# Minibinder replacements against IHF-beta

The target is integration host factor subunit beta (IHF-beta) from Acidithiobacillus ferrooxidans.

Target sequence: MVKSELIKNLHTKLKQQSITGSLDHDVIEESVNHIIDTLADALAAGGRVEIRGFGSFSLHDIPARLGRNPKTGERVHVPPKKAVHFKPGNDLRDQVDC

Starting binder: SNDDISEKEKEAIMKEFFKNNVPYSEEDLKKFVDKFIDFAIEKAKKYGNPSLVAQMLKFFAEKLRAS

Structure prediction before any mutation:
Amino acid sequence: MVKSELIKNLHTKLKQQSITGSLDHDVIEESVNHIIDTLADALAAGGRVEIRGFGSFSLHDIPARLGRNPKTGERVHVPPKKAVHFKPGNDLRDQVDC
Amino acid sequence: SNDDISEKEKEAIMKEFFKNNVPYSEEDLKKFVDKFIDFAIEKAKKYGNPSLVAQMLKFFAEKLRAS
């Protein structure tokens, strides 16, 4: 995630949609910077990001493993990868289960 | 004009976003913030309330914590 690219795209989108204002602009940029910085710091440290009342994101390393090609049956090395796990908070989960 | 919406309304909008935009991969997470920005813009246009973009982004930022 590249912060400067996202902020540039945000400004372009706001300008194209005629959604601008000096106070709103400062709040928007400050908020986006906070979101990006929080996500980048937590994910770089291998940590967790909480969205209070809504859930959390974490990165999980999935180790390399020996698998099979389902079409040929051949043994293959499955490389390591990262998965994102979103765990919904109680408020969001309660609405889904009700 | 109803510039500031209630916290309950902000929660409802945010819950709507999460019903349809749950990331499952690092690639999805990279797009997640941009998708939220697009969603906030869409809501601002739908309700005729440009300040909603700032309100929703600020609300999201306030709920976010590294742990």

All structures and binding effects here come from computation rather than measurement.

## Y24K

What does lysine do in the binder's loop?

Prediction: Affinity is about the same, so the starting binder remains the working design. Position 24 hydrogen-bonds to target Val84 through the backbone, which either residue can supply.

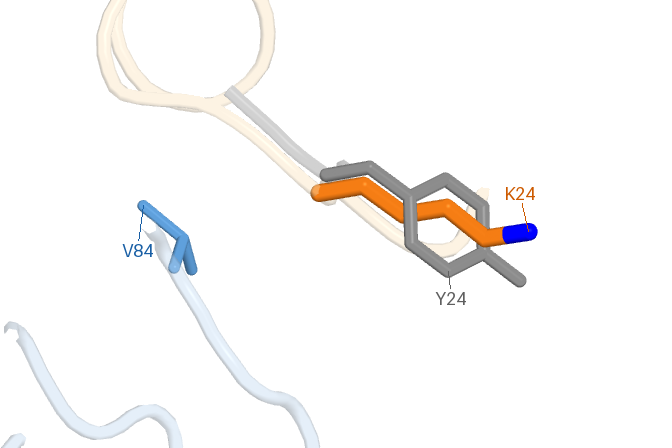
Y24K near target Val84, with the old side chain gray, the new one orange and target residues blue. The close-ups each come from a single predicted structure, whose polar contacts are dashed; only those that persist from model to model count as bonds in the text.

## F32N, A54I, R65L, A66S

How do changes across two helices and the strand fare?

Prediction: Affinity is much lower, with no reliable pose. Binder Phe32 originally packs against target Phe57, and Ala54 against Val27 and Ile28. Polar asparagine or bulkier isoleucine may fit poorly, but neither is tested alone.

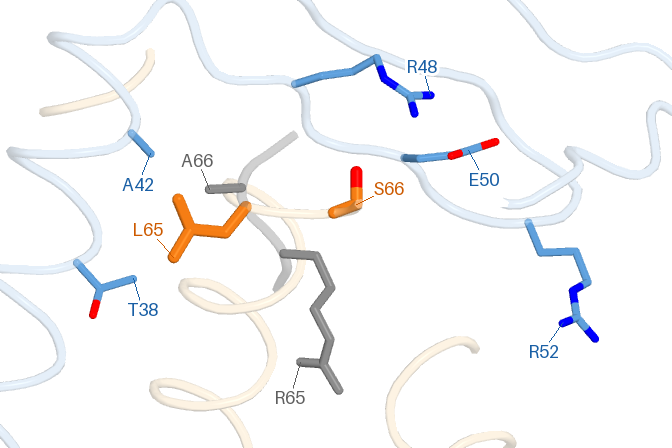
R65L and A66S near target Thr38, Arg48, Glu50 and Arg52.

## R65F

Does an aromatic ring suit the strand?

Prediction: Affinity barely changes. Phe65 keeps the backbone hydrogen bond to target Glu50 and rests against Arg52, removing a pairing of like charges without evident benefit.

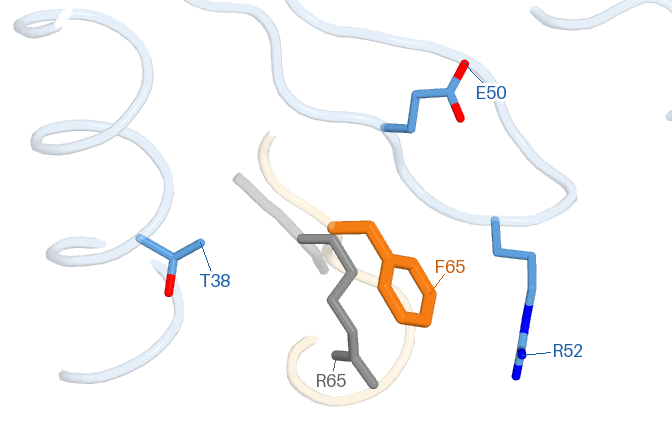
R65F near target Thr38, Glu50 and Arg52.

## E11G, F18G, L29H, L64A

What follows from two glycines, a histidine and an alanine?

Prediction: Affinity falls sharply, and no convincing complex forms. The candidate strips away side chains that cover target Ile35, Ile51, Phe54 and Phe86. The glycines may also destabilize the first helix.

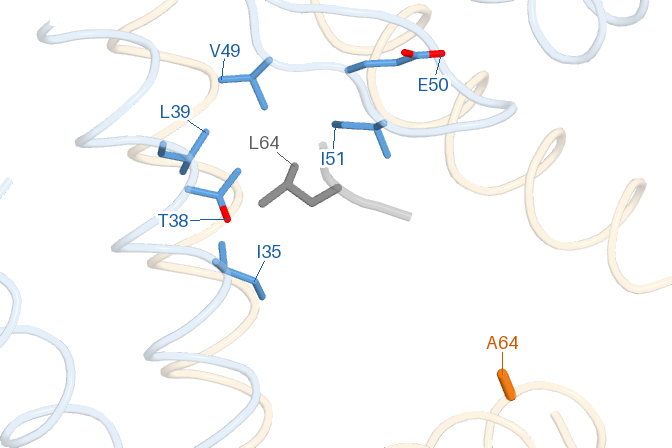
L64A overlaid on the working design's pose near target Ile35, Thr38 and Ile51.

## K15M, L29F, A44L, K45L

What about more hydrophobic helices?

Prediction: Affinity is far lower, and the binder's placement is uncertain. Leucine cannot make the side-chain hydrogen bond from Lys45 to target Gln17, and Phe29 might crowd target Leu43 and Val84. The cause remains unresolved.

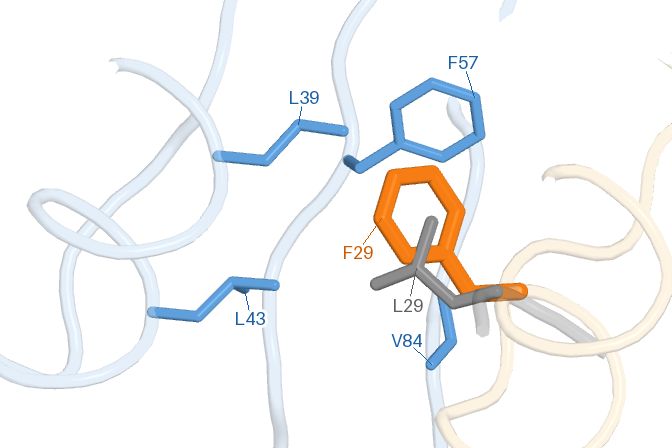
L29F overlaid on the working design's pose near target Leu43 and Val84.

## I37M

Does a flexible side chain matter in the second helix?

Prediction: Affinity stays about level. Methionine, like isoleucine, packs against target Leu10, suggesting that either hydrophobic shape serves.

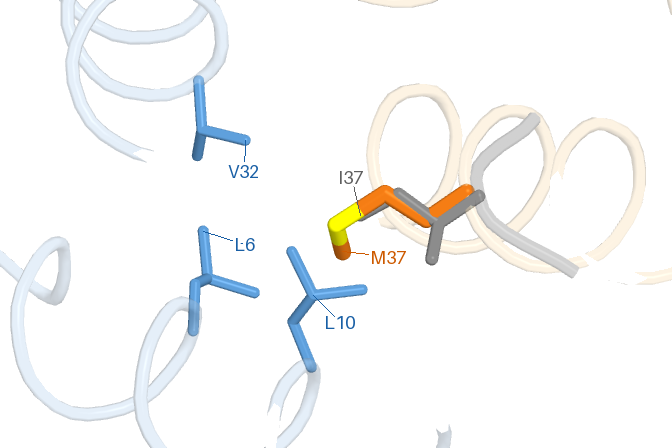
I37M near target Leu6, Leu10 and Val32.

## F18L, E26P, V53I, L64I

How does this combination, spanning all three helices and the strand, compare?

Prediction: Affinity is higher, and this candidate becomes the working design. Pro26 settles against target Lys82, which glutamate only grazed. Ile64 trades target Ile51 for Leu39 and Val49, while neighboring Arg65 gains a salt bridge to target Glu50. Ile53 moves from target Ile28 to Ile19, and Leu18 retains target Ile51 and Phe54. Better hydrophobic fit is plausible, though no single replacement can be credited.

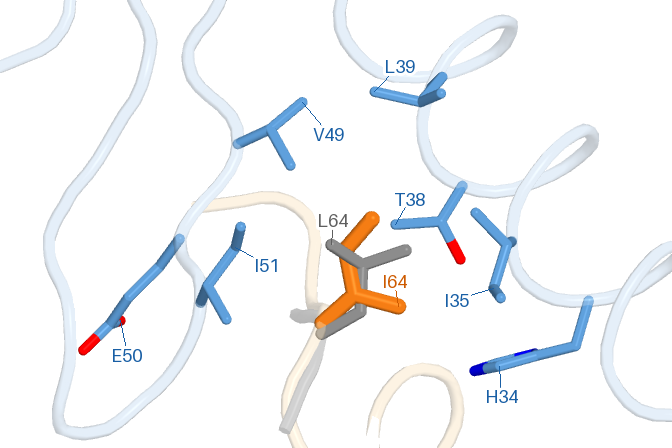
L64I near target Ile35, Thr38, Leu39, Val49 and Ile51.

## I64V

What happens when this strand residue shrinks?

Prediction: Affinity is essentially unchanged, and Ile64 stays. Valine keeps target Ile35 and Thr38 but loses Leu39 and Val49, so that extra reach appears dispensable.

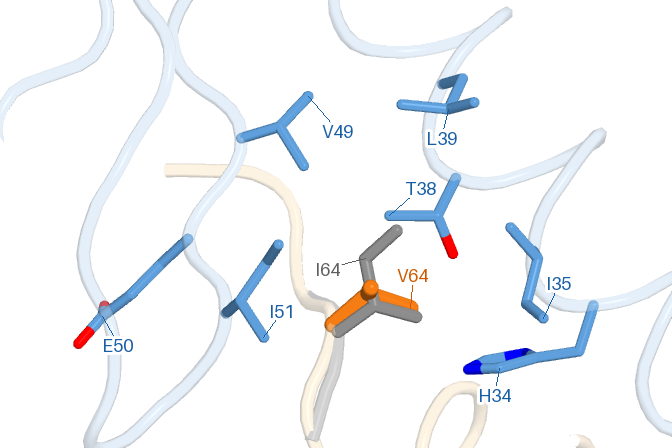
I64V near target Ile35, Thr38, Leu39 and Val49.

## K30F

How does a ring compare with lysine in the second helix?

Prediction: Affinity is higher, and Phe30 joins the working design. Lysine packs only against target Met1, whereas phenylalanine also reaches Val2, Lys3, Leu6, Ile36 and Leu39. Burying this largely nonpolar patch probably explains the gain. Binder Glu27 also acquires a backbone hydrogen bond to target Met1.

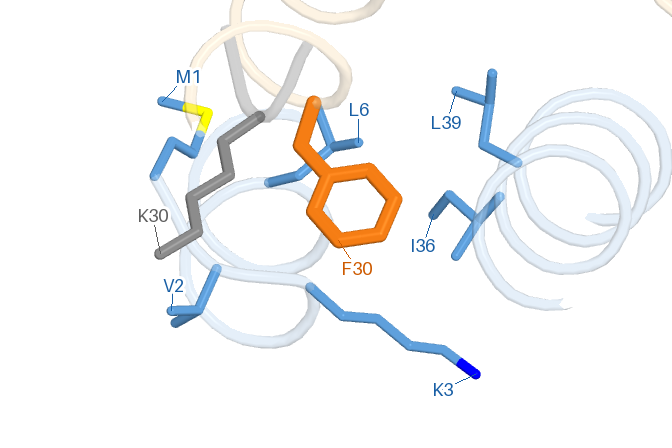
K30F near target Met1, Val2, Lys3, Leu6, Ile36 and Leu39.

## E11Y, K31I, F32Y, D38Y

What do three tyrosines and an isoleucine do in the first two helices?

Prediction: Affinity drops steeply. The pose shifts, and positions 11 and 31 lose their steady contacts with target Phe54 and Met1. Tyr32 keeps target Phe57 but loses Ile51, while uncharged Tyr38 gives up the salt bridge to target Lys13. Any of these losses may contribute.

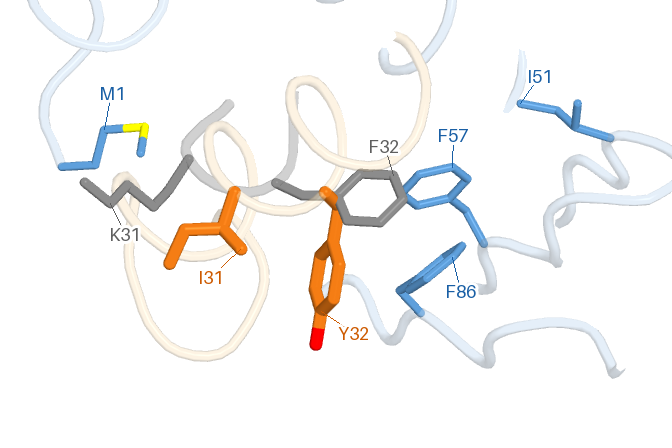
F32Y and K31I near target Met1, Ile51, Phe57 and Phe86.

## F60L

Does the third helix need this ring?

Prediction: Affinity is similar. Leucine covers the same target Ile35 and Ile51, so hydrophobicity seems to matter more here than aromaticity.

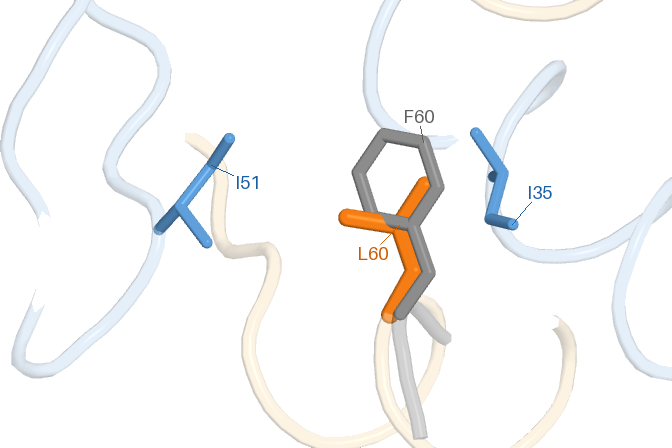
F60L near target Ile35 and Ile51.

## L57K

How does lysine fare in the third helix?

Prediction: Affinity is much lower, with no dependable pose. Leu57 normally lies against target Ile28 and Val32. Lysine would probably bury a charge among these nonpolar side chains, at the cost of shedding its surrounding water.

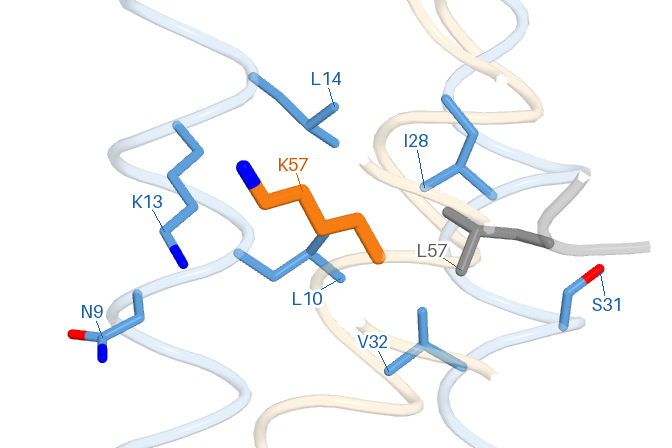
L57K overlaid on the working design's pose near target Ile28, Ser31 and Val32.

## K15R, L18Q, P26E, F59L

What follows when all three helices change together?

Prediction: Affinity is far lower, and the binding arrangement is unclear. Polar residues replace Leu18, which covers target Ile51, Phe54 and Leu92, and Pro26, which now meets target Leu59, Lys82, Ala83 and Val84. Lost hydrophobic packing is a possible cause.

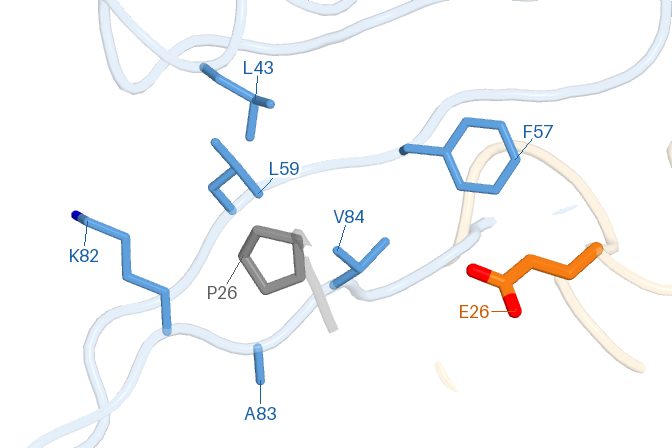
P26E overlaid on the working design's pose near target Leu59, Lys82, Ala83 and Val84.

## L29I

Does branching matter at this second-helix position?

Prediction: Affinity hardly moves. Isoleucine preserves the packing against target Leu39 and Leu43, although nearby binder residues lose some contact with target Met1.

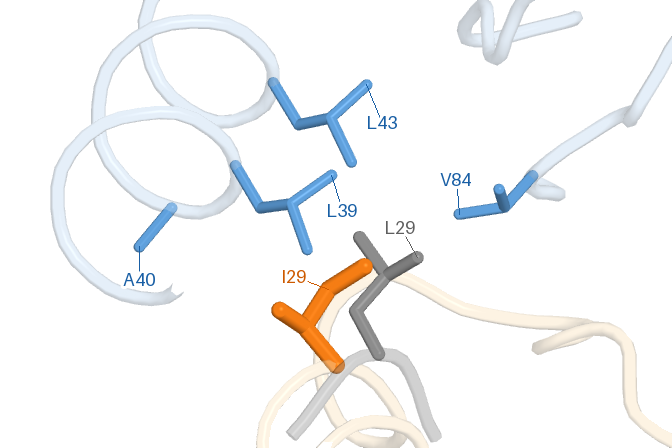
L29I near target Leu39, Leu43 and Val84.

## E11F, L18Q, E27Y, D34E

How do two rings, an amide and a longer acid compare?

Prediction: Affinity is markedly lower. The binder shifts, and Gln18 exchanges hydrophobic packing for a hydrogen bond to the backbone of target Phe54. Glu34 bonds to target Asn9 but loses the Lys13 salt bridge, and the backbone bonds to target Met1 and Val84 disappear. The new bonds apparently do not compensate.

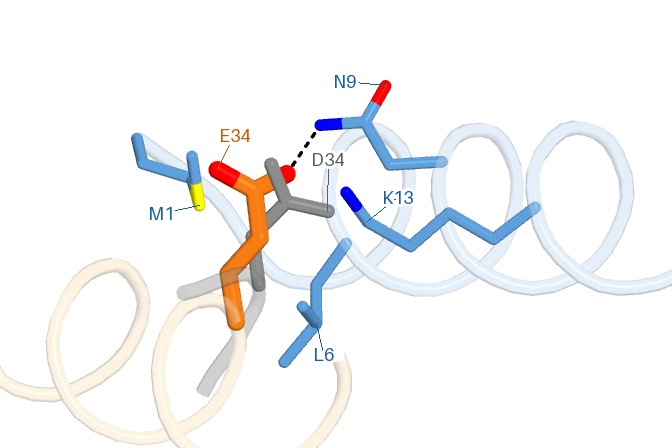
D34E near target Met1, Leu6, Asn9 and Lys13.

## Y24K, L29M, K31E, E62K

What is the effect of rearranging charges and adding methionine?

Prediction: Affinity is comparable. Lys24 and Lys62 keep their hydrogen bonds to target Val84 and Arg52, both involving backbone atoms, and Glu31 still touches target Met1. Met29 extends to target Phe57 and Val84, without a net gain for the candidate.

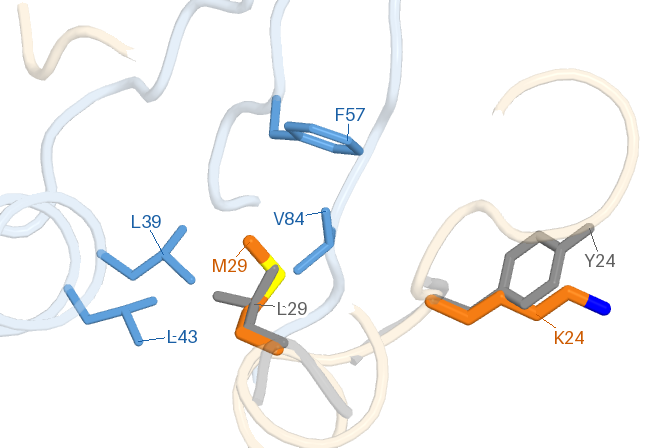
L29M and Y24K near target Leu39, Leu43, Phe57 and Val84.

## P26R, D34N, K58H, F59Y

How do these replacements in the second and third helices fare?

Prediction: Affinity falls by a wide margin. Arg26 leaves proline's patch to hydrogen-bond with target His60. Neutral Asn34 keeps a hydrogen bond to target Lys13 but no salt bridge. His58 loses target Val27, and Tyr59 only brushes target Phe54. These losses may act together.

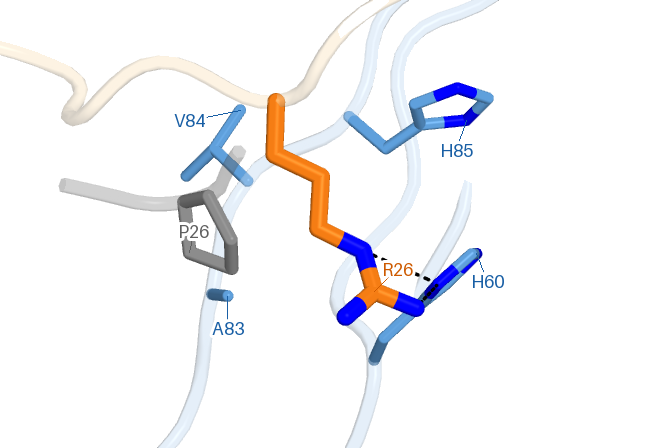
P26R near target His60, Ala83 and Val84, with the earlier binder overlaid on the candidate's pose.

## K15Q

Does this first-helix charge matter?

Prediction: Affinity is little changed. Glutamine retains target Leu92 and touches Phe54 instead of Asp91, suggesting that the positive charge is optional.

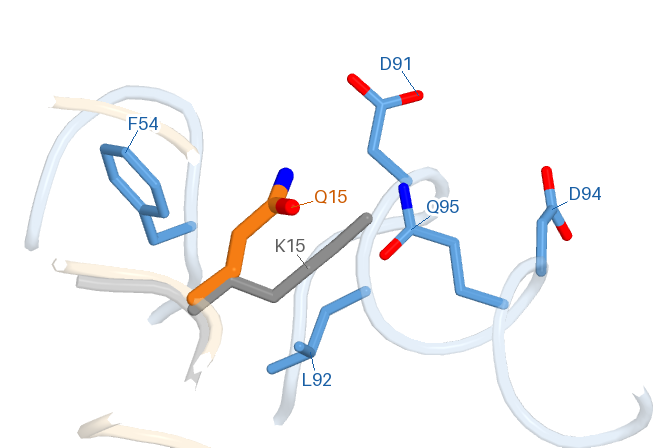
K15Q near target Phe54, Asp91 and Leu92.

## P23I, Y24E, F32W, A66V

What do changes in the loop, second helix and strand achieve?

Prediction: Affinity is about the same, and the working design stands. Ile23 and Trp32 maintain contact with target Phe57. Val66 gains packing against target Thr38 and Ala42, while Glu24 loses the backbone bond to target Val84 and Trp32 loses target Ile51. Gains and losses may cancel.

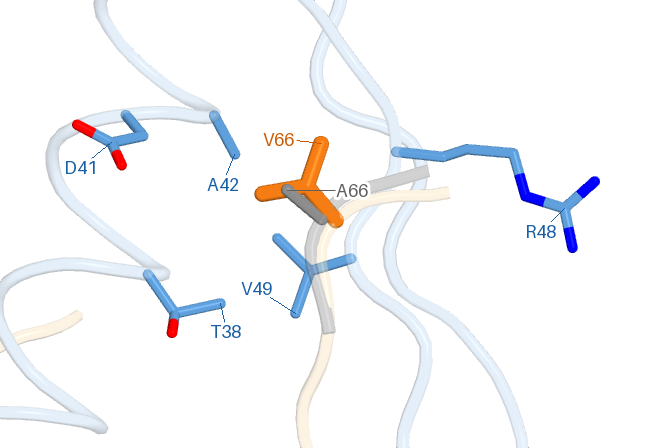
A66V near target Thr38, Ala42 and Arg48.

## What IHF-beta wants from a binder

The best design carries F18L, E26P, K30F, V53I and L64I. Its predicted affinity is much higher than the starting binder's, and its interface is modelled with confidence.

Final binder: SNDDISEKEKEAIMKEFLKNNVPYSPEDLFKFVDKFIDFAIEKAKKYGNPSLIAQMLKFFAEKIRAS

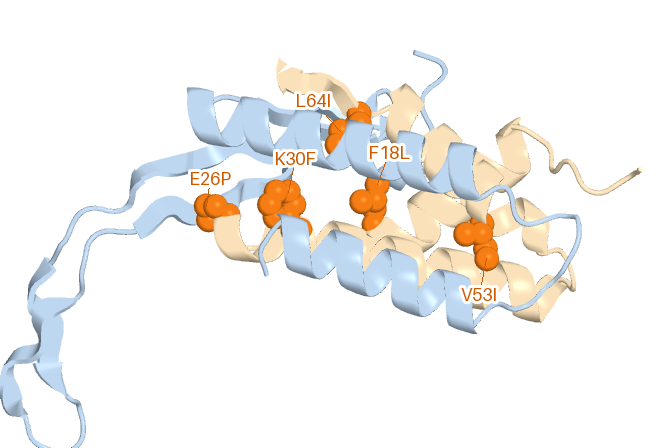
The final complex, with the target pale blue, the binder pale orange and side chains that differ from the start as orange spheres.

The predictions favor broad hydrophobic coverage of the target's helices and strands. The clearest single-position lessons are phenylalanine at binder position 30, covering the target's N-terminal patch, and leucine at 57, against target Ile28 and Val32. Binder positions 29, 37, 60 and 64 each tolerate a similar nonpolar side chain.

Evidence from combined replacements is less direct. It favors nonpolar residues at binder position 18, against target Ile51 and Phe54, and at 32, against target Phe57. It also supports Pro26 beside target Val84, and Asp34 and Asp38 paired with target Lys13. Binder positions 24 and 65 bond through the backbone and allow more variety.

The predictions argue against lysine at binder position 57 and against combinations that strip hydrophobic cover or break the salt bridges to target Lys13. Extra contacts alone do not ensure higher predicted affinity.